Scientist: How does a binder grip a patch of small, mostly nonpolar side chains, exposed backbone and a few acidic groups? That is the problem at this site on chloramphenicol phosphotransferase.

The target is: MVSAAAIGQVVLLNGVSSSGKSTLARQLLADFDTPWFHMGVDMFGAMRAEAQTHHLDEASLTEVLRRTRAGFHRAVRAMALTGNNIVMDHVLSEPWRLADLLTVMADVDVVFVGVHCDAAVLIEREVARGDRPVGTAAAQIAPTHNHGLYDVEVDTSADDVHECAARIREYLAHHPAPAVRAFHALRRRRR

The starting minibinder is: MSEEDFLKAFDALIKLAKENPSEDMSKKLAKGFELISKGMPPELRKAKKRELYWVAYGTPPPEE

Predicted starting complex, target first:
Amino acid sequence: MVSAAAIGQVVLLNGVSSSGKSTLARQLLADFDTPWFHMGVDMFGAMRAEAQTHHLDEASLTEVLRRTRAGFHRAVRAMALTGNNIVMDHVLSEPWRLADLLTVMADVDVVFVGVHCDAAVLIEREVARGDRPVGTAAAQIAPTHNHGLYDVEVDTSADDVHECAARIREYLAHHPAPAVRAFHALRRRRR
Amino acid sequence: MSEEDFLKAFDALIKLAKENPSEDMSKKLAKGFELISKGMPPELRKAKKRELYWVAYGTPPPEE
Repeated sequence: MVSAAAIGQVVLLNGVSSSGKSTLARQLLADFDTPWFHMGVDMFGAMRAEAQTHHLDEASLTEVLRRTRAGFHRAVRAMALTGNNIVMDHVLSEPWRLADLLTVMADVDVVFVGVHCDAAVLIEREVARGDRPVGTAAAQIAPTHNHGLYDVEVDTSADDVHECAARIREYLAHHPAPAVRAFHALRRRRR
Repeated sequence: MSEEDFLKAFDALIKLAKENPSEDMSKKLAKGFELISKGMPPELRKAKKRELYWVAYGTPPPEE
């Protein structure tokens, strides 16, 4: 069945910070024959007023960060519902994040991609960037990936960005049917 | 964090300490060690903390 406004597709890149998700997202956008959007959780954090965020106490900060991420999920859904295709760039290091996405994206075709990276490489990248405490990404590997189910998995410490992007594109080409996505199985686990 | 991932991350801390000797780097790496070593067996954590402090500071860590 074809509607006048087909719902767009979301390719969800899940991996810890510094795992190469943004570079992979940009590569995918360059590879696709039609315009896709890159929507990253860090982009949404960057929209928030820096000084007012910095001054928050721990409880207020936790709530503001939660609302920022929840808003990000809904913004991606809204873009998809108007027919846009999105590479979504996220860190699902807390269980509520994946849980919220499973609910929010129930009417959107989501291809769930695990973006892995060796802990040693993450440490080196964090030191080079200098924007986060050393070890932040490495400590989040387990909680980010422990749900254990993806449609596609790539490793940016093992393969270059072109190879990682090619694996994702190959999956998309060979699995057009949304009925068998990892998100369907993950929703069943929650029931 | 798995012990395997911890050991890989730890080896990176040691490498960086050797390649970038400075008080600022040593502080960042020691703080990073506390973050990545949470949940590791106590004897492993103690041994690796001692190794890092020797490389980064030339001294043993403070008493725990």

Colleague: Every structure and binding outcome here is predicted from a modelled interface, not measured. Each step mutates the parent, the best design so far. Residues numbered up to 64 are the binder's, and those above 100 are the target's.

Scientist: What does I36Y do? Ile36, in helix 2, rests against the target's Gly135.

Colleague: Predicted binding is far weaker, and no reliable pose emerges. The ring may be too bulky to sit against that loop.

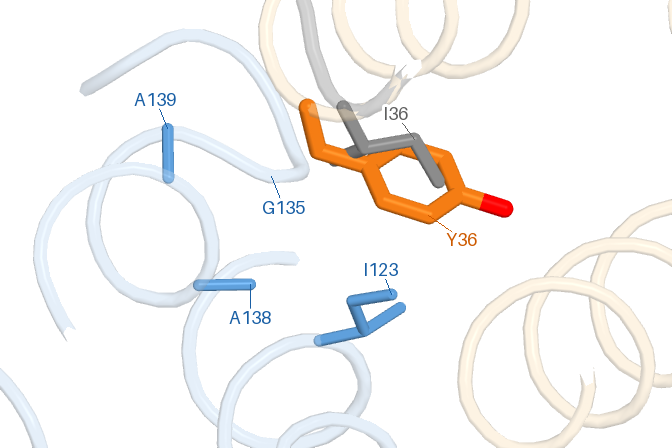
I36Y near Ile123 and Gly135, with the old side chain gray, the new one orange and target residues blue. Each close-up shows one of several predicted models, with close polar atoms joined by dashes; the description keeps to bonds found in a majority of the models.

Scientist: And L13M, where helix 1 meets Ile123?

Colleague: The modelled interface improves, making this the parent. Met13 keeps the Ile123 contact, perhaps fitting better through its flexibility, although Lys15 loses its salt bridge to Glu124.

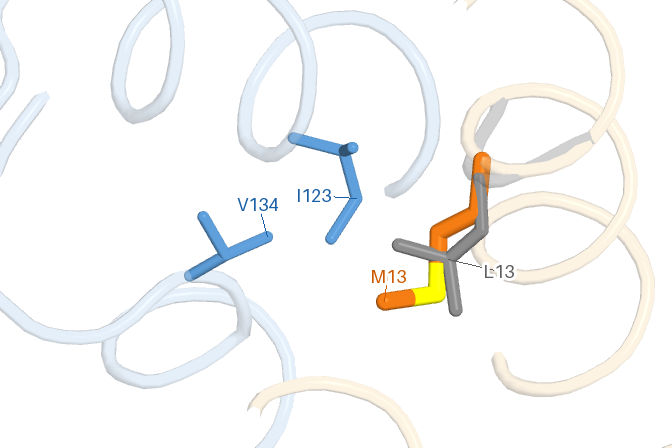
L13M beside the target's Ile123 and Val134.

Scientist: Lys15 now just grazes Glu124, while Met25 lies against Val127. What about K15T with M25Q?

Colleague: Expected binding is much weaker, with the binder's placement uncertain. Polar glutamine may cover valine poorly, but either mutation could be responsible.

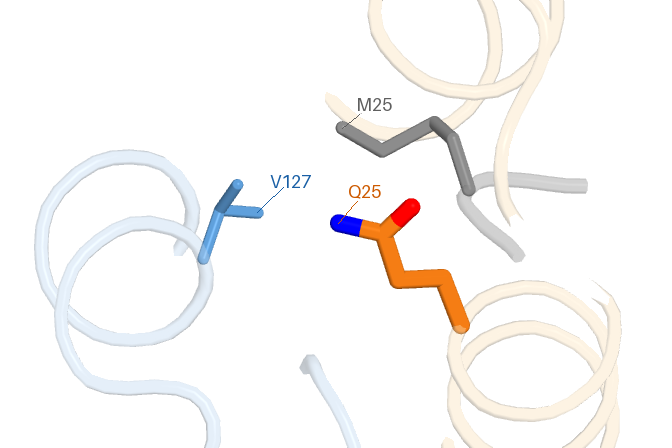
M25Q beside the target's Val127.

Scientist: Next come D5T and L35P. Asp5 brushes Ala119 and Ile141, and Leu35 sits against Gly135 and Thr136.

Colleague: The modelled interface deteriorates sharply. Thr5 keeps those light contacts, Pro35 only skims Ala139, and Lys8 loses its salt bridge to Asp118. Proline, lacking a backbone NH, plausibly distorts helix 2.

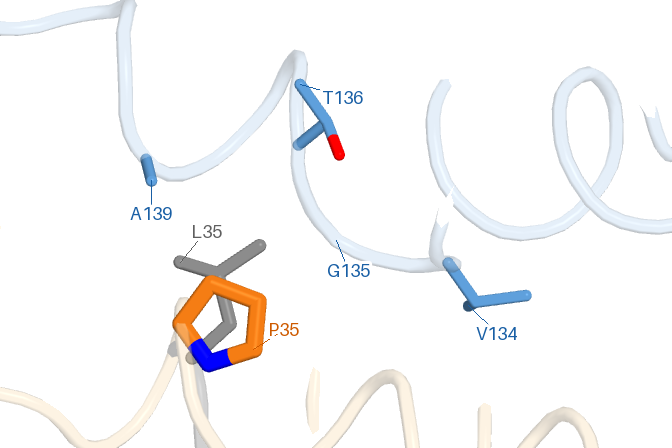
L35P with the target's Gly135, Thr136 and Ala139.

Scientist: Suppose that leucine changes through L35H, alongside L16F at a Val127 contact?

Colleague: Predicted binding is far weaker, and the pose shifts. Phe16 meets Ile123 and Glu124, His35 meets Pro133, and both the Lys8 salt bridge and Ala9's contact with Ile123 disappear. The rings may not fit where the leucines do.

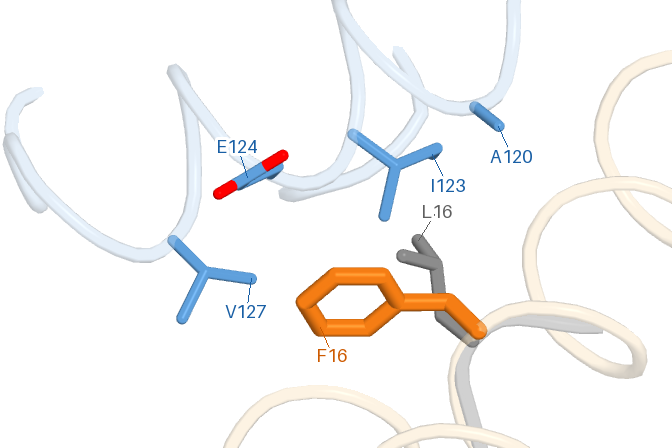
L16F near Ile123, Glu124 and Val127, with the old binder laid onto the new pose.

Scientist: How about K28M with L35D? Lys28 lightly touches Val134, next to Leu35's partners.

Colleague: The modelled interface deteriorates badly. Met28 gains contact with Val127 and Val134, but Asp35 finds no lasting partner. The cost of stripping water from a carboxylate probably keeps it off the loop.

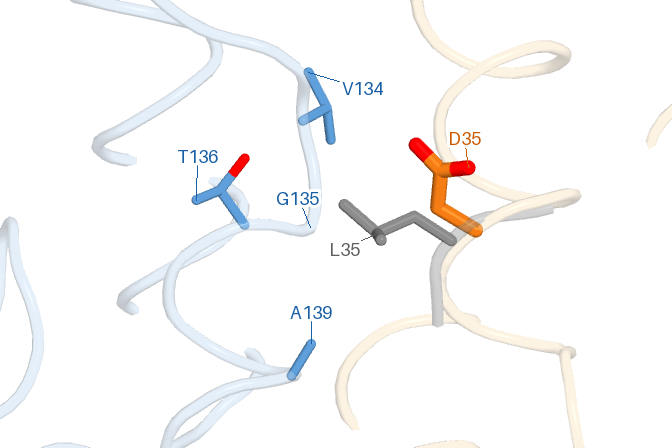
L35D with the target's Val134, Gly135 and Thr136.

Scientist: L35Q and I36L change both residues lying against Gly135. What follows?

Colleague: Much weaker computed binding. Gln35 hydrogen-bonds to the Gly135 backbone, and Leu36 still contacts that glycine. A hydrogen bond apparently cannot make up for the altered nonpolar fit.

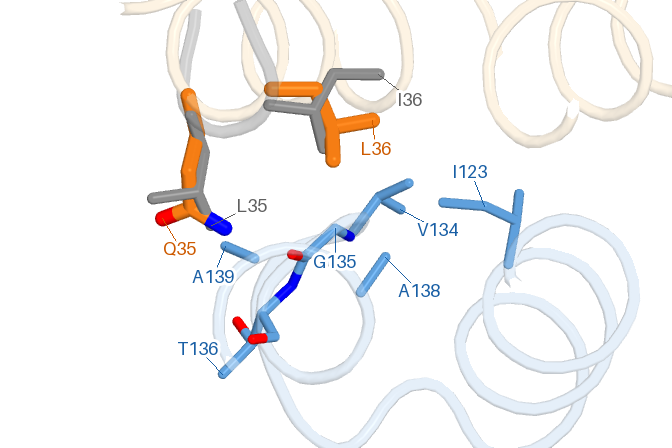
L35Q and I36L near the target's Gly135, Thr136 and Ala139.

Scientist: And D11A with L35I? Asp11 has no stable target contact, while Leu35 has Gly135 and Thr136.

Colleague: Predicted binding is stronger, and both mutations enter the parent. Ile35 rests on Gly135, and Ala11 stays off the target. Isoleucine may suit the loop, or alanine may steady helix 1; this step cannot separate them.

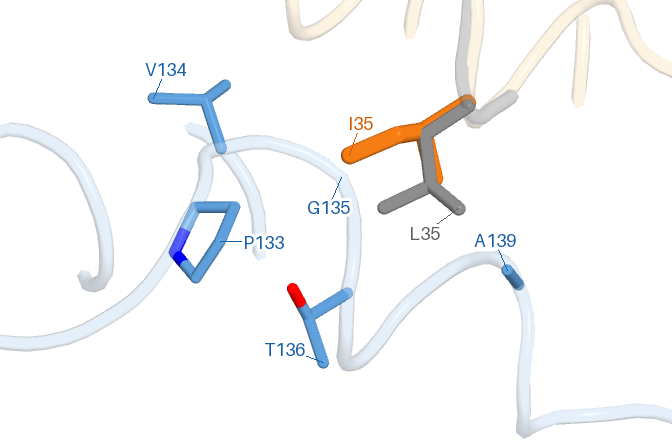
L35I beside the target's Val134, Gly135 and Thr136.

Scientist: In this parent Asp5 leans on Ala119, and Lys28 grazes Val134. What do D5L and K28V do?

Colleague: The modelled interface deteriorates greatly, leaving no trustworthy pose. Both trade charge for hydrophobicity, but there are no contacts to explain the loss.

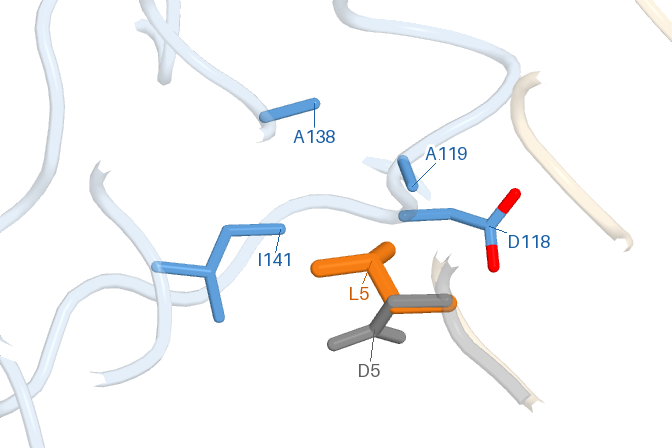
D5L near Asp118, Ala119 and Ile141, with the variant laid onto the earlier design's pose.

Scientist: What about K46R and Y53W, in helix 3, where neither original residue holds the target?

Colleague: Predicted binding is essentially unchanged, so the parent stays. The replacements are chemically similar and also make no persistent contact, which probably explains it.

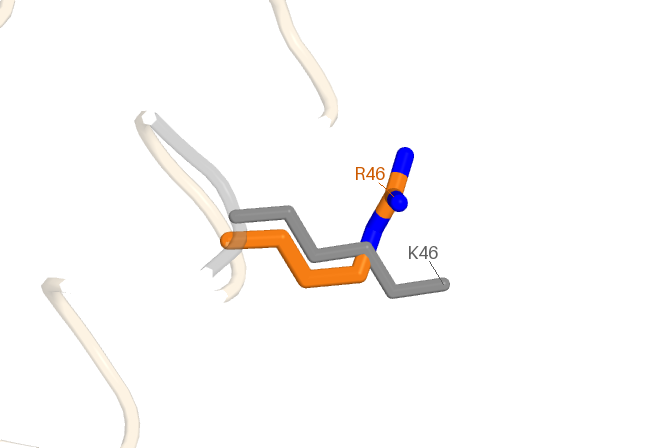
K46R, with no target residue close enough to draw.

Scientist: Lys8 pairs with Asp118, and Ile35 covers Gly135. How do K8E and I35T fare?

Colleague: Expected binding is far weaker. Glu8 puts negative charge beside Asp118, while Thr35 only brushes Val134, Gly135 and Ala139. Repulsion and looser packing could both contribute.

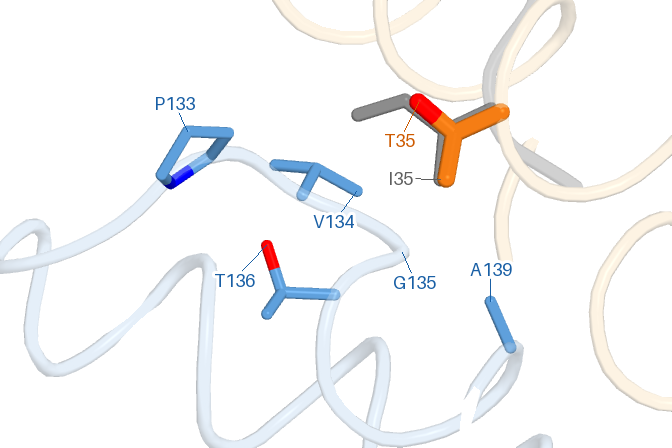
I35T with the target's Val134, Gly135 and Ala139.

Scientist: Then D5H and L16A, at the contacts with Ala119 and Val127, respectively?

Colleague: The modelled interface deteriorates markedly. Both contacts become glancing, the Lys8 salt bridge breaks, and Ala9 and Met13 leave Ile123. Lys28 gains hydrogen bonds to the target's backbone, seemingly too little compensation. Alanine may be too short to cover Val127.

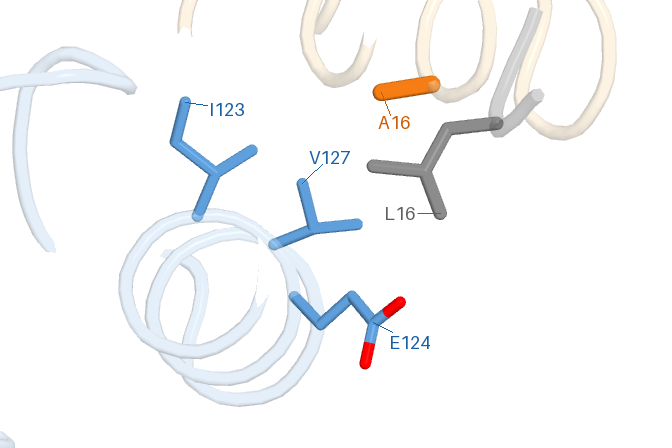
L16A near the target's Ile123, Glu124 and Val127.

Scientist: What if K8A changes Asp118's partner while I36M changes a Gly135 contact?

Colleague: Binding is predicted to be much weaker. Ala8 hardly reaches Ala120, Met36 skims Ile123 and Gly135, and Met13 and Ile35 lose their packing. Removing the charge pair and reshaping position 36 may loosen both helices' hold.

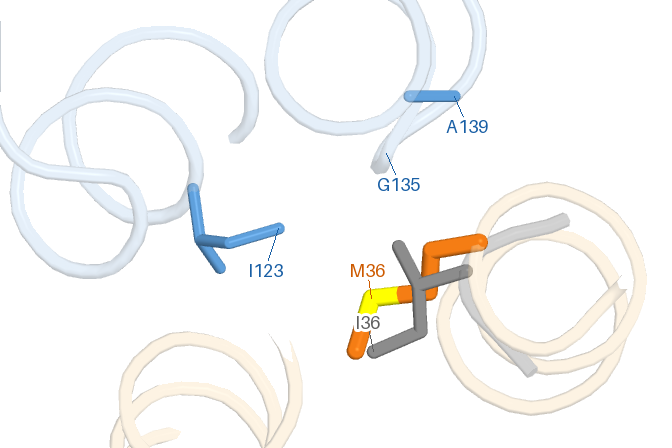
I36M beside the target's Ile123, Gly135 and Ala139.

Scientist: Ala12 nestles against Ala120 and Ile123, and Met13 also meets Ile123. What happens with A12Y and M13V?

Colleague: Computed binding is far weaker, with no dependable placement. Tyrosine probably overfills alanine's space, though valine's shorter reach may also matter.

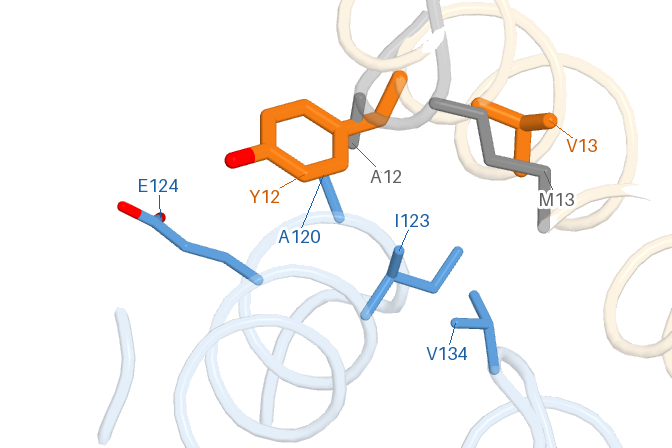
A12Y and M13V near the target's Ala120, Ile123 and Glu124.

Scientist: And M1F with L16D? Met1 touches Ala138, and Leu16 covers Val127.

Colleague: The modelled interface deteriorates severely, and the pose is unresolved. A carboxylate facing valine is a likely cause, but phenylalanine's share is unknown.

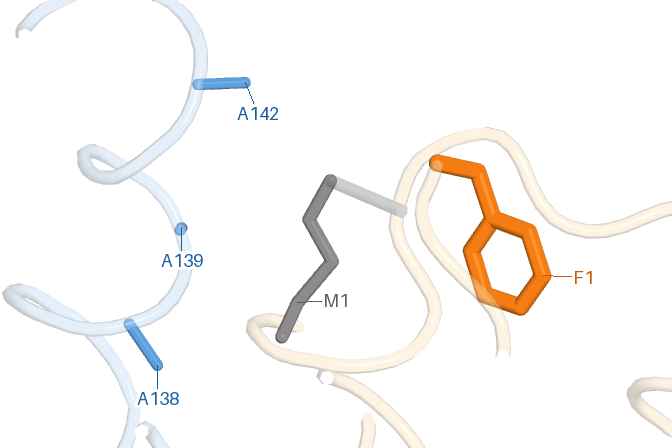
M1F near Ala138, Ala139 and Ala142, with the variant laid onto the earlier design's pose.

Scientist: What of K48F and W54L? Neither Lys48 nor Trp54, in helix 3, steadily engages the target.

Colleague: The modelled interface improves, and both are kept. Neither new residue engages it either. Lys8 now adds packing to its Asp118 salt bridge, while Asp5 loses its packing against Ala119. An indirect effect through the binder's fold is possible, but the contacts don't establish a cause.

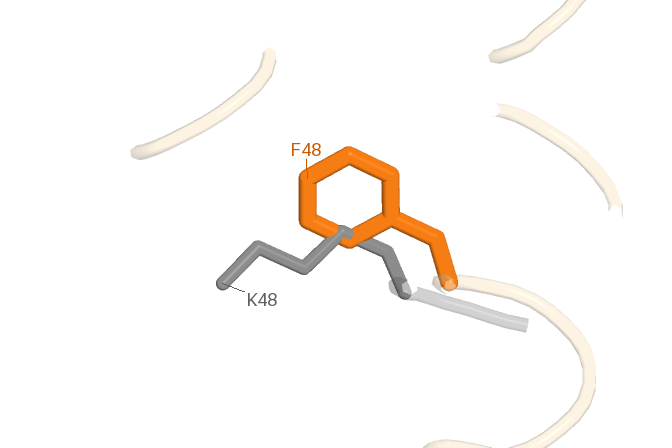
K48F, with no target residue near enough to show.

Scientist: Which design is best overall?

Colleague: The one carrying D11A, L13M, L35I, K48F and W54L. Its modelled interface is confident, and its predicted binding is far stronger than the starting design's.

Its sequence is: MSEEDFLKAFAAMIKLAKENPSEDMSKKLAKGFEIISKGMPPELRKAFKRELYLVAYGTPPPEE

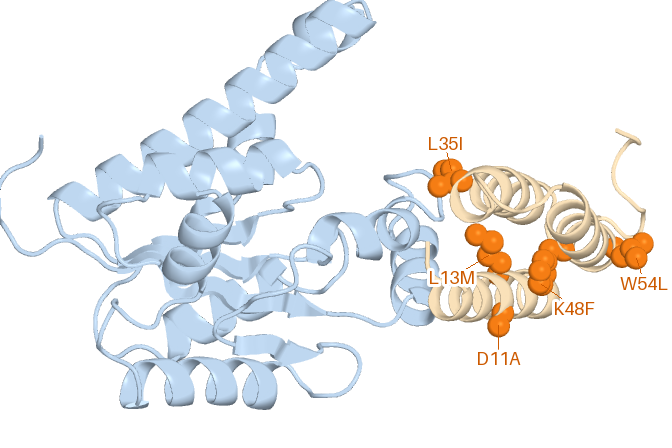
The final complex, with the target pale blue, the binder pale orange and side chains that differ from the start as orange spheres.

Scientist: So what does this target want from a binder?

Colleague: The predictions favor closely fitted nonpolar side chains and one charge pair. Against the target's helix, that means small Ala9 and Ala12 and flexible Met13 around Ile123, Leu16 and Met25 over Val127, and positive Lys8 opposite Asp118. Aliphatic Ile35 and Ile36 cover the loop at Gly135, and Met1 reaches Ala138.

They disfavor designs with rings at 12, 16 or 36, proline or polar residues at 35, alanine or aspartate at 16, glutamine at 25, or no positive charge at 8. Only L13M and I36Y are isolated mutations, so the other preferences are inferences from paired changes and modelled contacts.